User: The target is an Hpt domain-containing protein from a Campylobacteraceae bacterium: MKIDIESLAAKLGFENEEVAMLLEMFLETAHASMQALKVAIEMDDFDAIREHAHSIKGSAANLTLEPLYLAAKTLEEAAKAQQAIDYMQHYAQLEALISEISVPEVI

The starting binder is a nanobody: QVQLQESGGGLVQAGGSLRLSCVASGRTFDLDLIVWFRQAPGKERKFVAAIIGVATYYAESVKGRFTISRDNAKNTVHLQMNSLKPEDTAVYYCHSNGLDEGEDYWGKGTQVTVSS

Predicted structure:
Amino acid sequence: MKIDIESLAAKLGFENEEVAMLLEMFLETAHASMQALKVAIEMDDFDAIREHAHSIKGSAANLTLEPLYLAAKTLEEAAKAQQAIDYMQHYAQLEALISEISVPEVI
Amino acid sequence: QVQLQESGGGLVQAGGSLRLSCVASGRTFDLDLIVWFRQAPGKERKFVAAIIGVATYYAESVKGRFTISRDNAKNTVHLQMNSLKPEDTAVYYCHSNGLDEGEDYWGKGTQVTVSS
Repeated sequence: MKIDIESLAAKLGFENEEVAMLLEMFLETAHASMQALKVAIEMDDFDAIREHAHSIKGSAANLTLEPLYLAAKTLEEAAKAQQAIDYMQHYAQLEALISEISVPEVI
Repeated sequence: QVQLQESGGGLVQAGGSLRLSCVASGRTFDLDLIVWFRQAPGKERKFVAAIIGVATYYAESVKGRFTISRDNAKNTVHLQMNSLKPEDTAVYYCHSNGLDEGEDYWGKGTQVTVSS
């Protein structure tokens, strides 16, 4: 997922530097949320899956990261309904999307 | 229904302090990105400070004077404003995400006026 800093800054009313910094903050905390999500999936803990997916969804929404928002929303809704889907496949999709976010550097 | 409400604004002399609060009802936002903005009359809204999880970030104009913090027990985010200047005069808003249906959350704003 390629991030257009200038578009986000104009849309949100931020300076480009501020958006870049917010993206860096998001990436640092997203890795922690992803680790917790992986554990929740391994434990079949649907409430925890839902909560961590919800958190990623909320942060993605604030930063207008639509592909990530939609992927997290799908996982949250599946866990809320305790659907029998491949949660690890959806986790891998989230991980791939997050890894594609770059603010001068690859995370 | 989620609602955000700011409080703690007021009139203060330059060099003084105020503590703003942003209270959410309807859901927890302890992992959400919460942003404080301010808007002076006739000016564009400007970023002040942000918090996500335990990570915090500040606009250069307030760094060292303002501290953003979160109290998860009360579902509240605070903005401690020290060493206030007349240039800090504005309506201060808190914001949470808005791409999900019914989740674009802004407070009504709280007025901060710093007299010289």

How does it sit on the target?

Advisor: It has no reliably predicted position. All structures and outcomes here are computed, and none is verified by measurement. Residues are numbered sequentially along each chain, without an antibody scheme.

User: Would dropping the binder mutant N97H with G98F mean missing a better predicted binder?

Advisor: No, predicted binding is about the same, so the start remains the baseline. Both edits put rings into CDR3, the third binding loop, but the nanobody's placement stays uncertain.

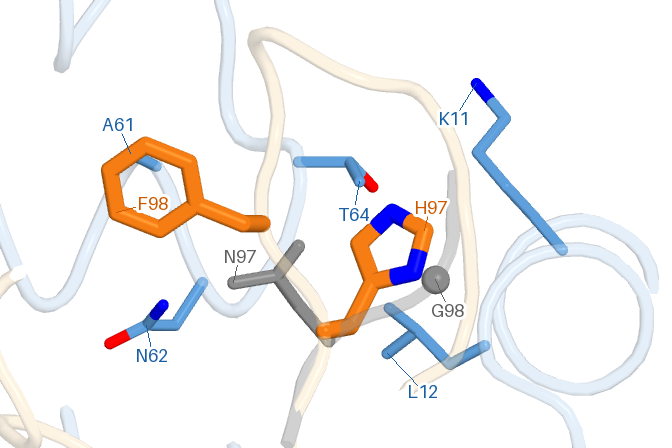
N97H and G98F near target K11, L12 and N62, with the old binder overlaid on the new pose, old side chains gray, new ones orange and target residues blue. In every panel, a dashed line is a polar contact in that particular model; the text follows the consensus of the predictions, so the two can differ.

User: Does L31V with N97D gain or lose predicted affinity?

Advisor: It loses predicted affinity. A CDR1 side chain shortens and CDR3 gains a negative charge, but there is no dependable pose to explain the loss.

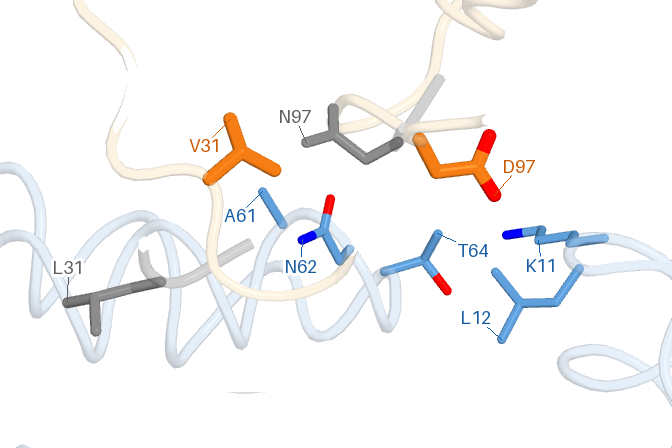
N97D and L31V with target K11, L12 and N62, the old binder overlaid on the new pose.

User: Does L33Y with G98S reduce the modelled hold on the target?

Advisor: Yes, the modelled hold weakens. CDR1 takes on a bulky aromatic and CDR3 gives up a flexible glycine. With placement still unresolved, either could be responsible.

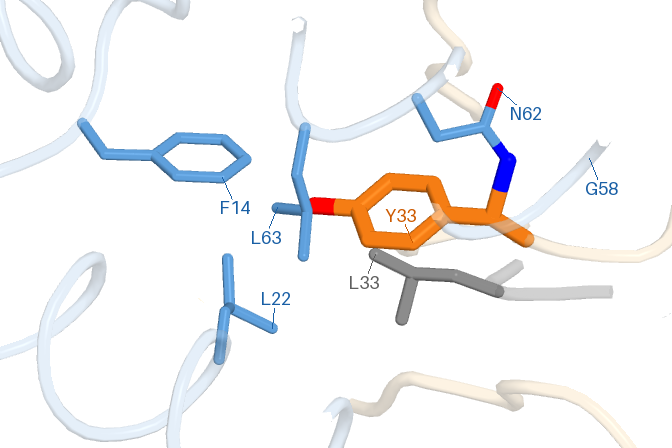
L33Y with target F14, L22, N62 and L63.

User: Is S96G with L99F expected to improve or spoil binding?

Advisor: It is expected to do neither. Adding flexibility and an aromatic ring to CDR3 yields no clear pose, and the start remains the baseline.

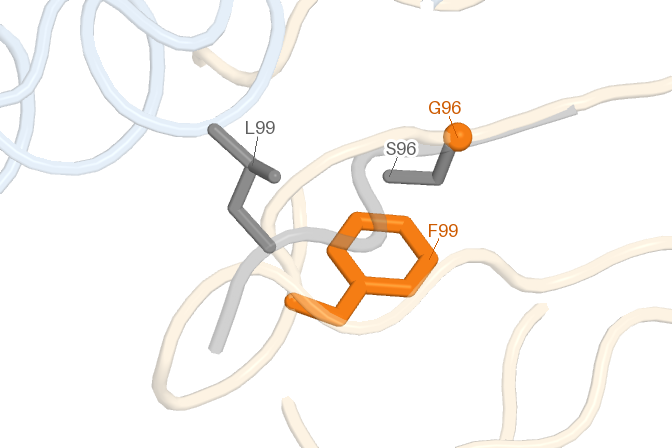
L99F and S96G, the old binder overlaid on the new pose, with no target residue near enough to draw.

User: Would skipping Y57F with G98A mean missing a predicted gain?

Advisor: No, predicted binding declines. CDR2 loses a hydroxyl and CDR3 gains a methyl, with no trustworthy contacts to show why that matters.

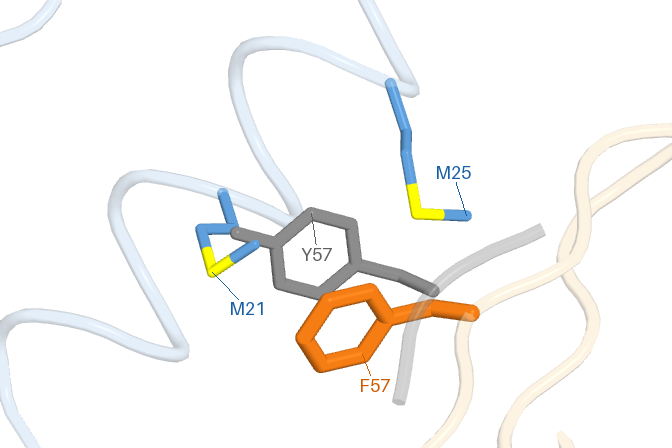
Y57F with target M21 and M25.

User: Does computed affinity rise or fall with I52L and G53L?

Advisor: Computed affinity rises, and this mutant becomes the baseline. A defined pose emerges: in CDR2, L52 lightly brushes target M25, F26, T29, S59 and N62, while L53 rests against target T29. Leucine offers nonpolar surface that glycine lacks, which may help seat the loop on these helices, though neither edit is tested alone.

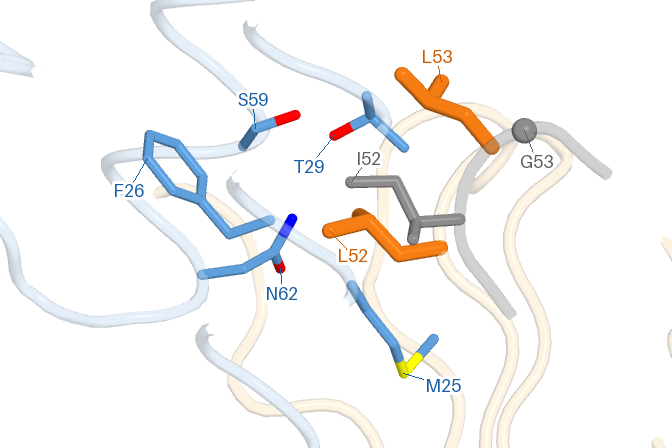
I52L and G53L with target M25, F26, T29, S59 and N62.

User: Does A55D with L99Q loosen the predicted hold?

Advisor: Yes, the predicted hold loosens. In the baseline, binder A55 lies against target M25, and binder L99 against target G58. The mutant has no reliable pose, perhaps because polar groups are costly to bury at those contacts.

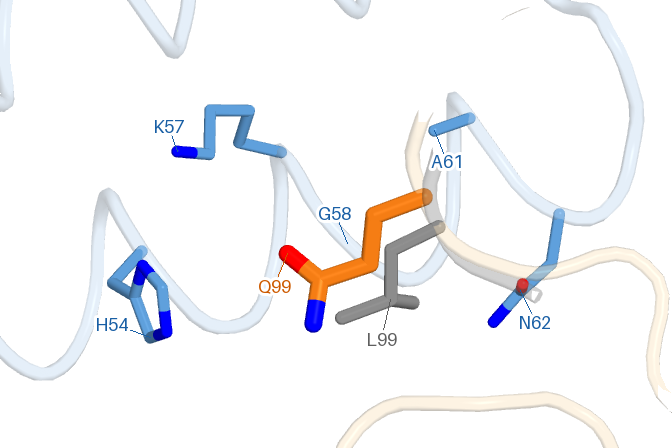
L99Q with target K57, G58, A61 and N62.

User: Does L52W with G98M help or harm modelled binding?

Advisor: It harms modelled binding. Binder L52 has only light contacts around target F26, and binder G98 just grazes target N62, yet enlarging both leaves the pose uncertain. Light contact may not mean there is room to spare.

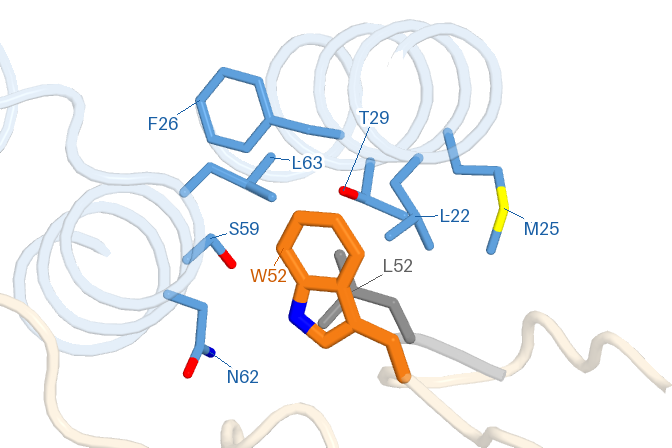
L52W with target L22, M25, F26 and S59.

User: If I drop A55Y with L99F, do I miss a better predicted binder?

Advisor: No, binding is predicted to decline. Aromatic rings replace the side chains that meet target M25 and G58, and the placement becomes unclear. The rings may be too bulky for this fit.

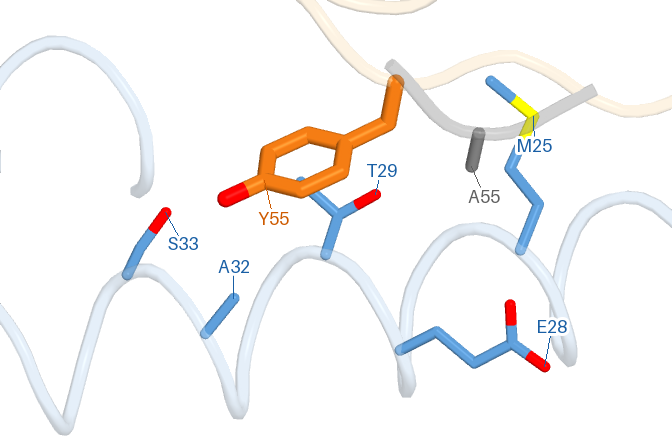
A55Y with target M25, E28 and T29.

User: Does A50L with T56F gain or lose expected affinity?

Advisor: It is expected to lose affinity. Binder A50 sits against target M25, which binder T56 only skims. With both enlarged, no dependable pose remains, suggesting crowding around that methionine.

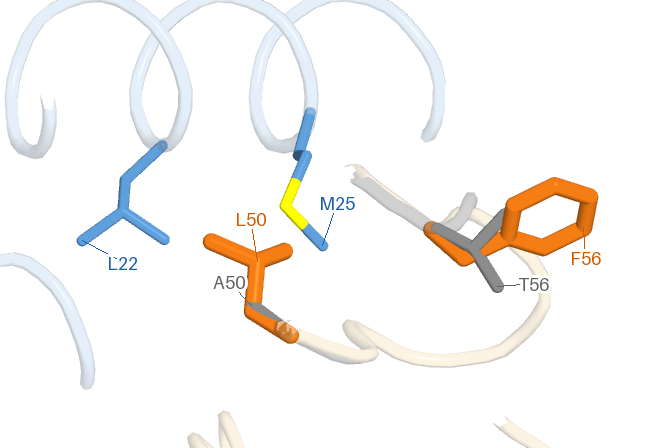
A50L and T56F overlaid on the earlier pose, with target L22 and M25.

User: Does L33I with Y58M weaken the computed hold?

Advisor: No, the computed hold is about the same. Binder I33 keeps leucine's packing against target L22 and N62 and its backbone hydrogen bond to N62, and also reaches target L63. Binder position 58 makes no lasting contact either way. The baseline still carries only I52L and G53L.

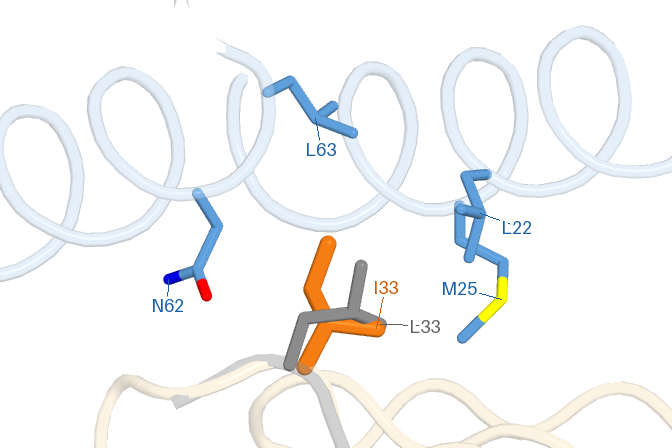
L33I with target L22, M25, N62 and L63.

User: Is F29D with Y57R predicted to improve or spoil binding?

Advisor: It greatly improves predicted binding, and both edits join the baseline. Like the tyrosine, binder R57 lies against target M21 and M25, but it adds a salt bridge to target E28. Arginine's long stem and charged tip plausibly suit a greasy patch bordered by an acid.

Binder position 29 has no steady contact before or after, but F29D could still contribute, since its loop's contacts shift. Binder L31 loses its packing against target H54 and its backbone bond to N62, while binder D32 gains contact with target G58 and a hydrogen bond to the S59 backbone. In CDR3, E101 now packs against target K11.

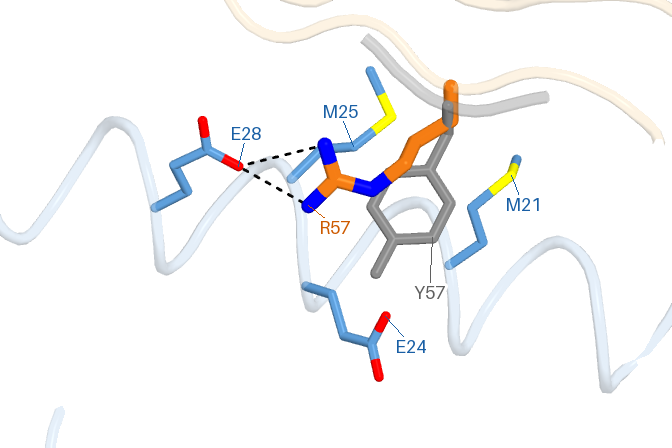
Y57R with target M21, E24, M25 and E28.

User: Would leaving out V35H with T56I forfeit a predicted gain?

Advisor: No, predicted binding falls. Binder H35 keeps valine's contact with target F14 and adds L22, while binder position 56 still only grazes target M25. Binder A55 gains contact with target E28, and binder F47 loses target E18. A polar histidine may be a poor match for the hydrophobic residues it meets.

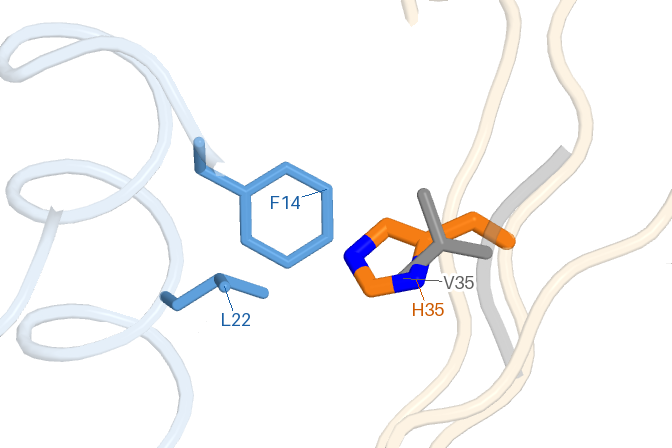
V35H with target F14 and L22.

User: Does A55H with E101Q raise or lower modelled affinity?

Advisor: It lowers modelled affinity sharply. Binder H55 meets target E28 and T29 instead of M25. Binder Q101 loses glutamate's packing and salt bridge with target K11, and binder L33 parts from target L22. The larger residue at 55 may unseat the hydrophobic contacts, but its effect cannot be separated from the lost charge.

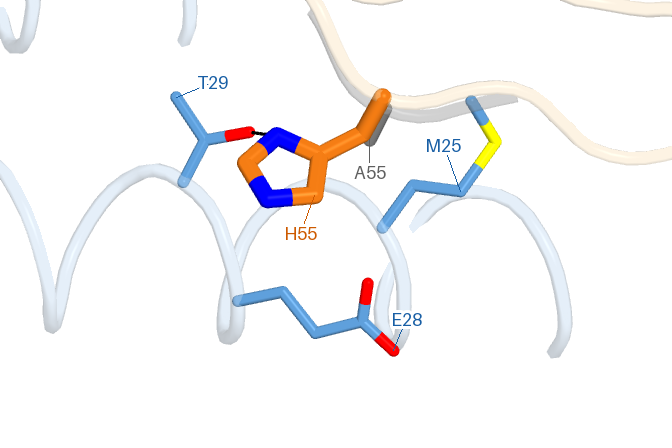
A55H with target M25, E28 and T29.

User: Does D32N with L52Y reduce the expected hold?

Advisor: Yes, the expected hold is reduced, so the baseline stands. Binder Y52 retains target M25, F26 and S59, adds N62 and L63, and hydrogen-bonds to the S59 backbone. Binder N32, however, loses aspartate's bond to that backbone and only brushes target S55, G58, S59 and N62. Tyrosine may be gaining its contacts at CDR1's expense.

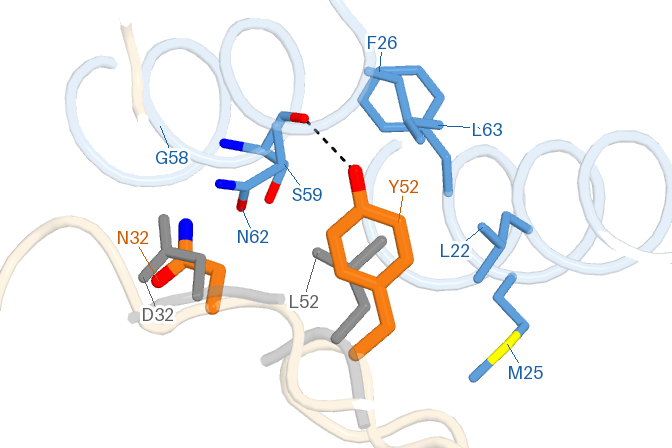
L52Y and D32N with target M25, F26, G58, S59 and N62.

User: Does D32H with N97A help or hurt computed binding?

Advisor: It helps computed binding, and both edits are carried forward. Binder H32 gives up the bond to target S59, but packs against S55 as well as G58, and its backbone bonds to target N62. Binder A97 trades asparagine's contact with target L12 for another backbone bond to N62.

Binder D29 gains a backbone bond to target H54, and binder L99 reaches target T64 and E66. The loops seem to settle in a way that outweighs binder E101 losing its packing and salt bridge with target K11.

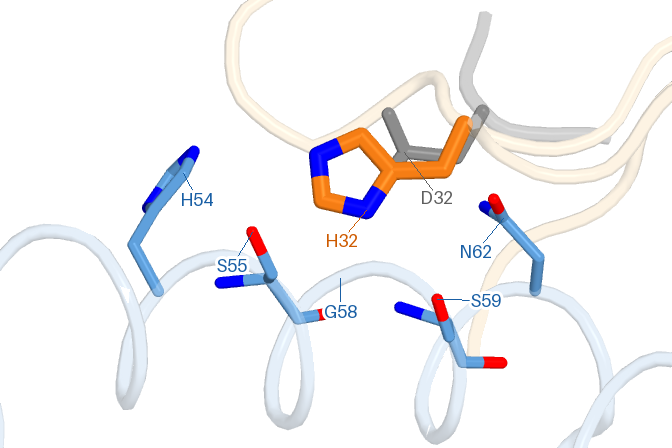
D32H with target H54, S55, G58, S59 and N62.

User: Would dropping A97S with D104N mean missing a better predicted binder?

Advisor: Yes, it is predicted to bind better and becomes the baseline. Binder S97 keeps the backbone bond to target N62, and its hydroxyl adds a bond to that residue's backbone. Binder N104 lightly touches target K11 and L12, where aspartate has no steady contact. The added bond is a plausible cause, though D104N may share the credit.

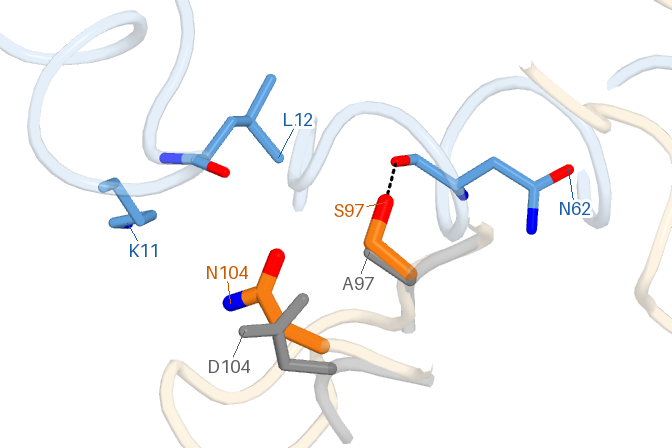
A97S and D104N with target K11, L12 and N62.

User: Which design is best overall?

Advisor: The one carrying F29D, D32H, I52L, G53L, Y57R, N97S and D104N, which is predicted to bind far better than the start and has a confidently modelled interface: QVQLQESGGGLVQAGGSLRLSCVASGRTDDLHLIVWFRQAPGKERKFVAAILLVATRYAESVKGRFTISRDNAKNTVHLQMNSLKPEDTAVYYCHSSGLDEGENYWGKGTQVTVSS

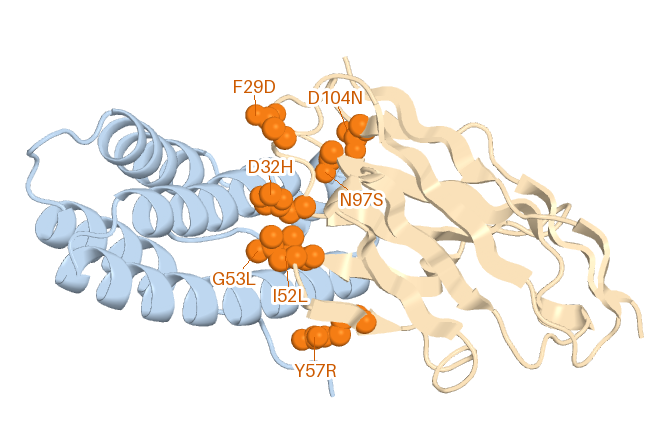
The whole final complex, target pale blue and binder pale orange, with side chains that differ from the start as orange spheres.

User: What does this target want from a binder?

Advisor: The predictions favor closely fitted nonpolar cover for target M21, M25, F26 and T29. CDR2 supplies it with small A50 and A55, leucines at 52 and 53, and R57, which also pairs with target E28. Nearby, binder L33 covers target L22, and isoleucine appears tolerated there. Binder F37, F47 and H95 cover the patch around target F14 and E18.

They also favor hydrogen bonds around target N62, from the backbones of binder D30, H32, L33 and S97 and from the small hydroxyl side chain at 97. Around these, binder D30 pairs with target K57, the ring of binder H32 lies against target S55 and G58, and binder L99 rests on target A61, T64, E66 and Y69.

The predictions disfavor mutants with aromatics at binder position 52, larger or charged residues at 55, extra bulk at 50 and 56, histidine at 35 or glutamine at 99. These preferences are inferred from paired edits, and they suggest that an added contact helps most when neighboring contacts still fit.